The binder covers a surface of dynein light chain 1 (cytoplasmic, from Neoptera) made up of a hydrophobic groove, the strand along its edge and a neighboring helix bearing charged side chains. The binder is a nanobody of 116 residues, and each chain is numbered sequentially, without an antibody numbering scheme. All structures and effects on binding are computed rather than measured, so they may be mistaken.

Target sequence: MSDRKAVIKNADMSEEMQQDAVDCATQALEKYNIEKDIAAYIKKEFDKKYNPTWHCIVGRNFGSYVTHETRHFIYFYLGQVAILLFKSG

Starting nanobody: QLQLVESGGGLVQAGGSMRLSCAASGSVSGYLMGWHRQAPGKQRELVAAIIGSVKIYDDSVKGRFTISRDNTKNTVYLQMNSLKVEDTAVYYCARSDSLSFEDGYWGQGTQVTVSS

A model of the two together, with the target as the first chain:
Amino acid sequence: MSDRKAVIKNADMSEEMQQDAVDCATQALEKYNIEKDIAAYIKKEFDKKYNPTWHCIVGRNFGSYVTHETRHFIYFYLGQVAILLFKSG
Amino acid sequence: QLQLVESGGGLVQAGGSMRLSCAASGSVSGYLMGWHRQAPGKQRELVAAIIGSVKIYDDSVKGRFTISRDNTKNTVYLQMNSLKVEDTAVYYCARSDSLSFEDGYWGQGTQVTVSS
């Protein structure tokens, strides 16, 4: 188990998808250090499992209030890394 | 190379409103665009960001500021309502691949001064 704490700030997706997002981000952080590469990994995995088209943005030290108008959305922290993952058309 | 030019800043009384514009020399559609601000002696901080239909705000501006964009004009806006003296800062527009914005394209900034 990673020592990074998962904190979900906002989500509009099934509990199973939320867990998959956290697990996928955990794997990405084990493989990559660059935010763009972490985001690309997560997007590719979600496109495979849940069909295109997913968007993922990763960063450190950004806002905690998020609004959206799409279904299949999650914004969470894994340690100090913030992850925004959403499906759009 | 991408150019970002902010405009619309100035002096405004507390409680007032102001709209900032960021004109881009290239497309803003599909990119992470954001507004940051920096008060004298303080670190630059994220105010708001937009990508697709997702908008992100700092807690200090929640409910008062709205980020938007016009893809046909390659322009991003920040509507600022119920302004407070503590909103006084230079406001910067940015485009980035990351929510940290440290590797992004930045404008030169526009001054916003809120008087009591």
């Amino acid at each position: 188990m990673s020592d990074r704490k998962a904190v979900i700030k906002n989500a509009d997706m099934s509990e199973e998808m939320q867990q998959d997002a956290v697990d996928c981000a955990t794997q990405a952080l084990e493989k990559y250090n660059i935010e763009k590469d972490i985001a690309a990994y997560i997007k590719k995995e979600f496109d495979k499992k849940y069909n295109p088209t997913w968007h993922c943005i990763v960063g450190r030290n950004f806002g905690s209030y998020v609004t959206h108008e799409t279904r299949h959305f999650i914004y969470f922290y894994l340690g100090q890394v913030a992850i925004l993952l959403f499906k759009s058309g | 190379q991408l150019q970002l030019v902010e405009s619309g800043g100035g002096l405004v009384q507390a409680g007032g409103s102001m709209r900032l514009s960021c004109a881009a020399s290239g497309s803003v559609s599909g990119y992470l665009m954001g507004w940051h601000r920096q008060a004298p002696g303080k670190q630059r901080e994220l105010v708001a960001a937009i990508i697709g239909s997702v908008k992100i705000y700092d807690d200090s501006v929640k409910g008062r500021f709205t980020i938007s964009r016009d893809n046909t004009k390659n322009t991003v806006y920040l509507q600022m309502n119920s302004l407070k003296v503590e909103d006084t800062a230079v406001y910067y527009c940015a485009r980035s691949d990351s929510l940290s914005f440290e590797d992004g394209y930045w404008g030169q900034g526009t001054q916003v001064t809120v008087s009591s």

At the start, the binder's CDR2 loop pairs its backbone with target Tyr65 and Thr67 and places Ile51, Val54 and Ile56 in the groove. Its CDR3 loop reaches target Val58 and Glu35. Each round makes replacements in the parent, meaning the best design so far.

## Round 1: positions 56 and 99

What happens with I56D in CDR2 and L99F in CDR3?

The pair is disfavored by the calculation. In the parent, Ile56 rests against target Phe62, Gly63 and Val66, and Leu99 against target Ile57 and Phe62. The variant cannot be placed reliably. Burying a charge at 56 or adding bulk at 99 could be responsible.

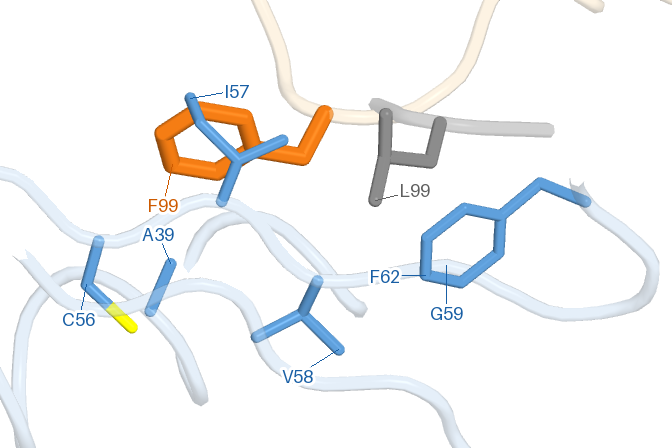
L99F, overlaid on the parent's pose near target Ile57, Val58 and Phe62, with the old side chain gray, the new one orange and target residues blue. These views use one predicted model apiece and draw its polar contacts as dashes; the text follows the consensus of the predictions, so the two can differ.

## Round 2: all three CDRs

How do L32F, K55N, S98H and L99V fare together?

They are expected to reduce affinity. The parent's Leu32 grazes target Ile57, its Lys55 pairs with the backbone of target Thr67, and its Ser98 hydrogen-bonds to target Glu35. Larger rings at 32 and 98 might crowd these sites, but the variant's binding position is uncertain and no single replacement can be blamed.

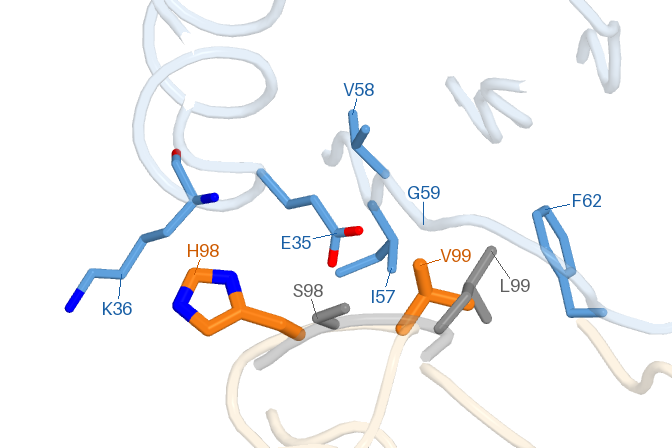
L99V and S98H, overlaid on the parent's pose near target Glu35, Ile57 and Phe62.

## Round 3: positions 57 and 100

What comes of Y57I in CDR2 with S100Q in CDR3?

Predicted affinity is about the same, so the parent stays. Binder Ile57 keeps the tyrosine's backbone hydrogen bond and packing with target Tyr65. Binder Gln100 leans on target Lys36, giving up serine's hydrogen bonds to target Glu35 and Arg60. CDR2 contacts also shift, and the gains and losses may cancel.

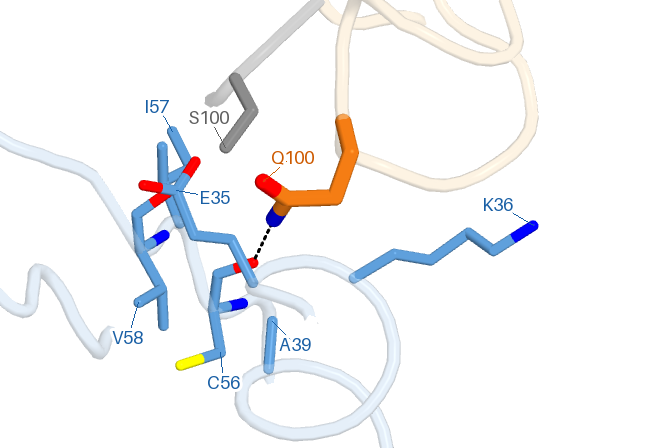
S100Q near target Glu35 and Lys36, with the parent overlaid on the new pose.

## Round 4: positions 54 and 99

What is the effect of V54I in CDR2 and L99G in CDR3?

The result is a predicted gain, and this design becomes the parent. Binder Ile54 keeps valine's contacts with target Phe73, Leu84 and Phe86 and adds His68. Binder Gly99 loses leucine's packing but retains the backbone hydrogen bond to target Val58. Fuller packing at 54 or a more flexible CDR3 could explain the gain.

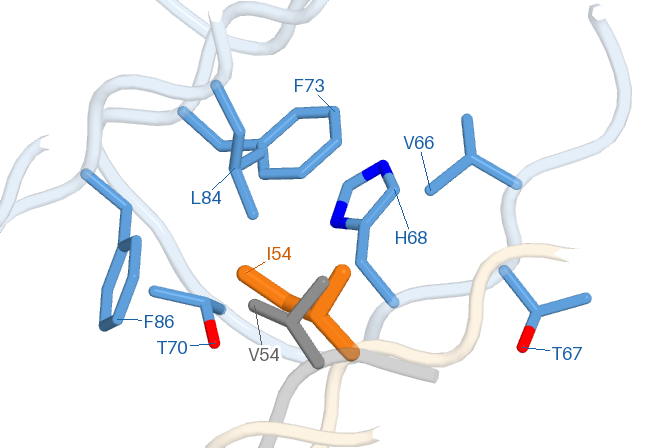
V54I among target His68, Phe73, Leu84 and Phe86.

## Round 5: positions 102 and 103

What if E102M and D103Q remove two negative charges from CDR3?

The change is computed to be unfavorable. Binder Glu102 lies near the like-charged target Glu35, which methionine hardly reaches. Binder Asp103 forms a salt bridge with target Lys36, whereas glutamine only rests against it. Losing that attraction plausibly outweighs any relief from repulsion.

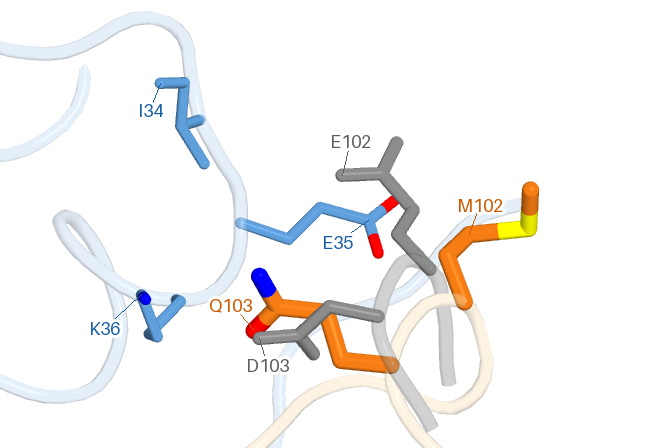
E102M and D103Q beside target Ile34, Glu35 and Lys36.

## Round 6: position 51

How does the design respond to I51D alone in CDR2?

It suffers a large predicted loss. Binder Ile51 nestles against target Ile57 and Phe86, and with aspartate there, no dependable complex emerges. These nonpolar neighbors offer a carboxylate nothing in exchange for the water it would shed, which probably accounts for the result.

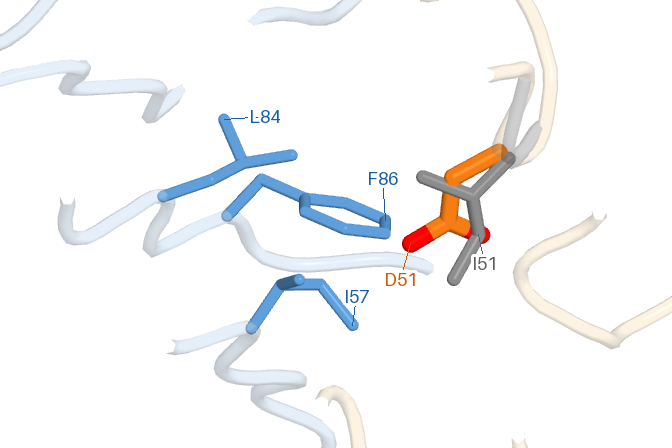
I51D, overlaid on the parent's pose near target Ile57, Leu84 and Phe86.

## Round 7: positions 53 and 99

What follows from S53D in CDR2 together with G99L?

The calculation strongly disfavors them and leaves the binding position unresolved. The parent's Ser53 hydrogen-bonds to target Thr70 and the backbone of Glu69, whose acidic side chain could repel an aspartate. Restoring leucine at 99 may also cost something, although the starting design accommodates it.

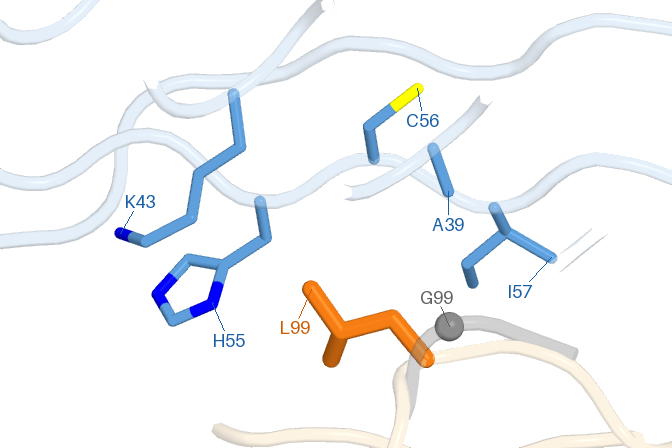
G99L near target Ala39, Lys43, Cys56 and Ile57.

## Round 8: positions 55 and 56

What do the CDR2 replacements K55A and I56L do?

They are computed to be roughly neutral, and neither is carried forward. Binder Ala55 preserves the hydrogen bond to target Thr67, which uses only backbone atoms. Binder Leu56 meets target Phe62, Val66 and Tyr75, just as isoleucine does in this parent.

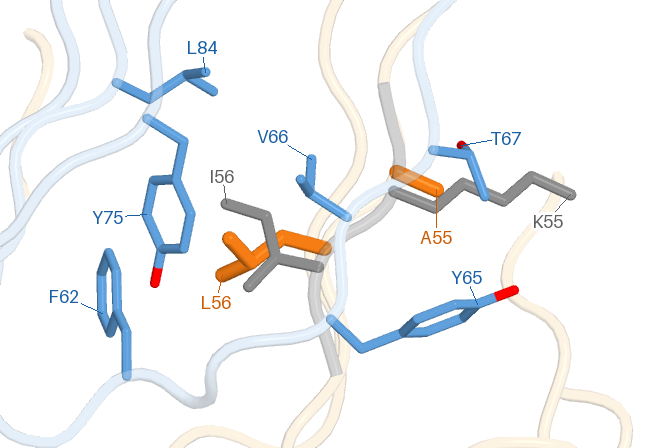
K55A and I56L near target Phe62, Val66, Thr67 and Tyr75.

## Round 9: CDR2 and CDR3

Where do I54H, I56M, S98Q and G99K lead?

This set is expected to reduce affinity greatly. Both of the parent's isoleucines occupy the groove, while its Ser98 touches target Lys36. The variant's contacts cannot be trusted, but histidine may be too polar for the pocket at target Phe73, Leu84 and Phe86, and lysine adds bulk and charge beside the backbone bond to target Val58.

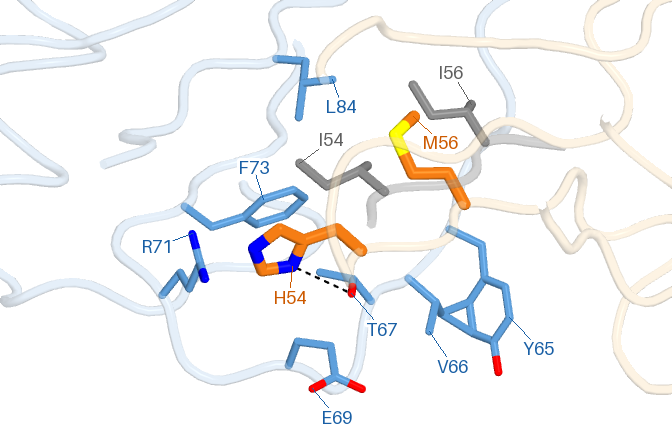
I54H and I56M near target Val66, Phe73 and Leu84.

## Round 10: positions 52 to 55

What happens when G52I, S53R, I54V and K55I rewrite a stretch of CDR2?

The combination is strongly favored by the calculation and becomes the parent. Where glycine has no stable contact, binder Ile52 lies against target His55 and Phe86. Binder Arg53 exchanges serine's hydrogen bonds for packing and a salt bridge with target Glu69. Binder Val54 stays in its pocket but loses target His68, and binder Ile55 keeps the backbone bond to target Thr67. The added nonpolar contact and charge pairing are likely contributors, though neither is tested alone.

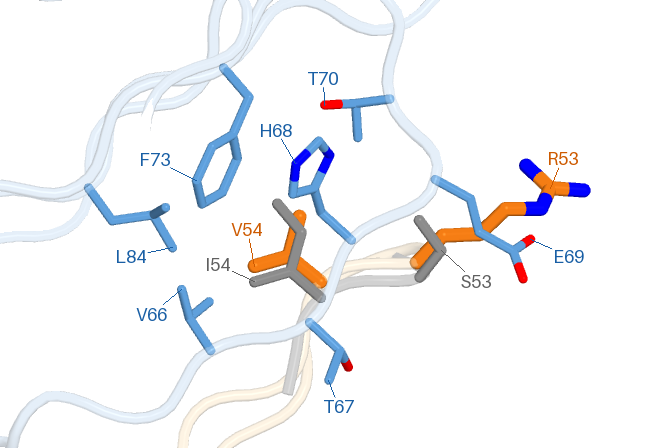
I54V and S53R near target His68, Glu69, Thr70 and Phe73.

## Round 11: position 56

How does I56L fare by itself in this parent?

It is expected to enhance affinity and is carried forward. Binder Leu56 keeps target Phe62 and Tyr75 as partners but loses Val66, so the contacts do not explain the gain. The same replacement accompanies K55A in the neutral round 8, suggesting that its value depends on its neighbors or that K55A offsets it.

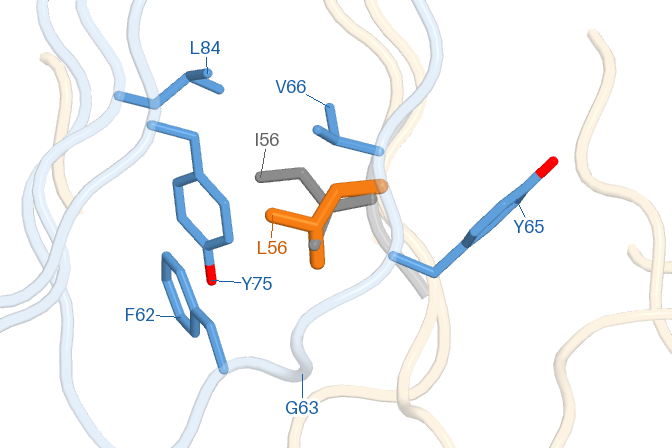
I56L among target Phe62, Val66, Tyr75 and Leu84.

## Round 12: position 55

What about the same exchange one residue earlier, I55L?

Here it brings a predicted loss. Either residue makes the backbone bond to target Thr67, although binder Asp59 loses touch with target Gly63 in the variant. Isoleucine branches close to the backbone and generally suits extended strands, which may help here, but the local contacts show no clear cause.

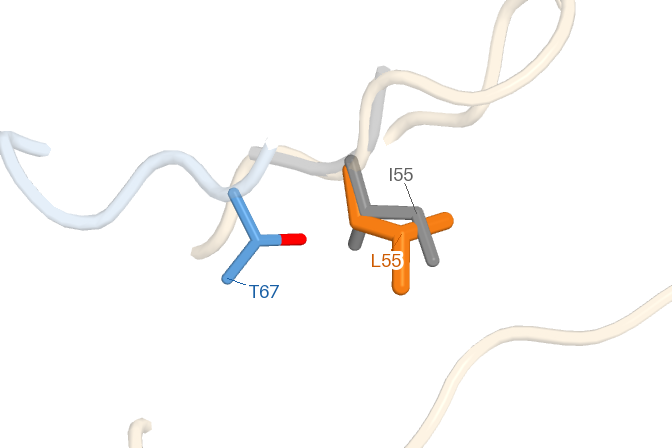
I55L beside target Thr67.

## Round 13: positions 51 and 57

How do I51V and Y57W in CDR2 compare with the parent?

They are computed to be highly unfavorable, and no convincing bound arrangement is found. Valine may fall short of target Ile57 and Phe86, which isoleucine reaches. Tryptophan may be too large for tyrosine's place against target Tyr65. The two effects cannot be separated.

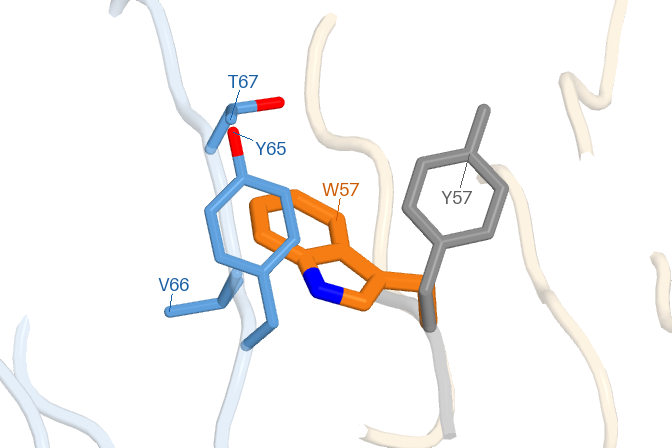
Y57W, overlaid on the parent's pose near target Tyr65, Val66 and Thr67.

## Round 14: position 57

What if Y57F removes only the hydroxyl from this CDR2 tyrosine?

The calculation disfavors it. Binder Phe57 retains both the packing and the backbone bond with target Tyr65. Elsewhere, binder Leu56 gains target Val66, but binder Arg53 loses a backbone bond to target Glu69 and binder Asp59 leaves target Gly63. The cost may come from a shift in how the strand sits.

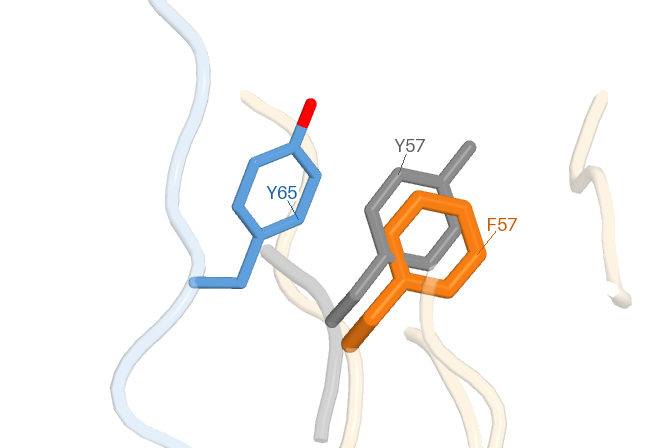
Y57F beside target Tyr65.

## Round 15: position 32

What does L32I do in CDR1?

It produces a large predicted loss. Leucine and isoleucine both touch target Ile57. Binder Arg53 again loses its backbone bond to target Glu69, and binder Asp58 takes over from Asp59 against target Gly63. Altered branching might nudge CDR2, but these modest changes do not explain the size of the loss.

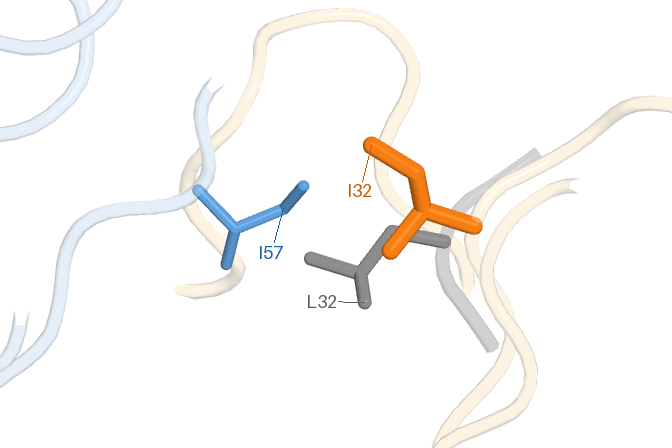
L32I beside target Ile57.

## Round 16: positions 53, 55, 58 and 99

What results from R53T, I55T and D58A in CDR2 with G99F in CDR3?

Together they are expected to reduce affinity sharply, and the parent stays. Binder Thr53 loses the salt bridge and backbone bond to target Glu69, and binder Thr55 loses the backbone bond to target Thr67. Position 58 makes only glancing contact either way. Binder Phe99 gains packing against target Ala39, Ala40, Lys43 and Cys56, which apparently cannot make up for the loosened CDR2 strand.

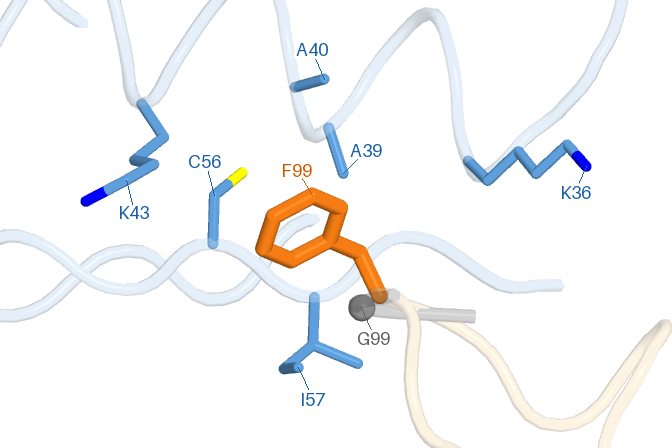
G99F among target Ala39, Ala40, Lys43 and Cys56.

## The resulting design

The best design overall comes from round 11 and represents a large predicted gain over the start. It carries G52I, S53R, K55I, I56L and L99G, with position 54 back at its original valine.

Final nanobody: QLQLVESGGGLVQAGGSMRLSCAASGSVSGYLMGWHRQAPGKQRELVAAIIIRVILYDDSVKGRFTISRDNTKNTVYLQMNSLKVEDTAVYYCARSDSGSFEDGYWGQGTQVTVSS

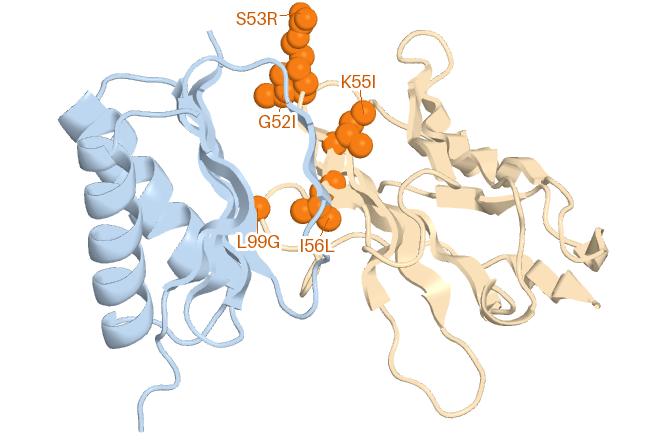
The whole final complex, with the target pale blue, the binder pale orange and side chains that differ from the start as orange spheres.

## What does this target want from a binder?

The predictions favor a CDR2 strand whose backbone at 53, 55 and 57 pairs with target Glu69, Thr67 and Tyr65. Nonpolar binder side chains fill the adjacent groove: isoleucine at 51 and 52 near target Phe86, valine or isoleucine at 54, and leucine at 56 against target Phe62 and Tyr75. Shape matters even among similar residues, since the calculation prefers binder Leu32 to isoleucine, Ile55 to leucine and Tyr57 to phenylalanine.

At the margins, the favored design pairs opposite charges, binder Arg53 with target Glu69 and binder Asp103 with target Lys36. Glycine suffices at binder position 99, where the backbone bonds to target Val58.

The predictions argue most directly against placing an acidic residue at binder position 51. With less certainty, because the replacements come in groups, they also discourage polar residues at 54 or 56, an acid at 53, removing the charge at 103, and adding bulk at 99 while weakening the CDR2 backbone pairing.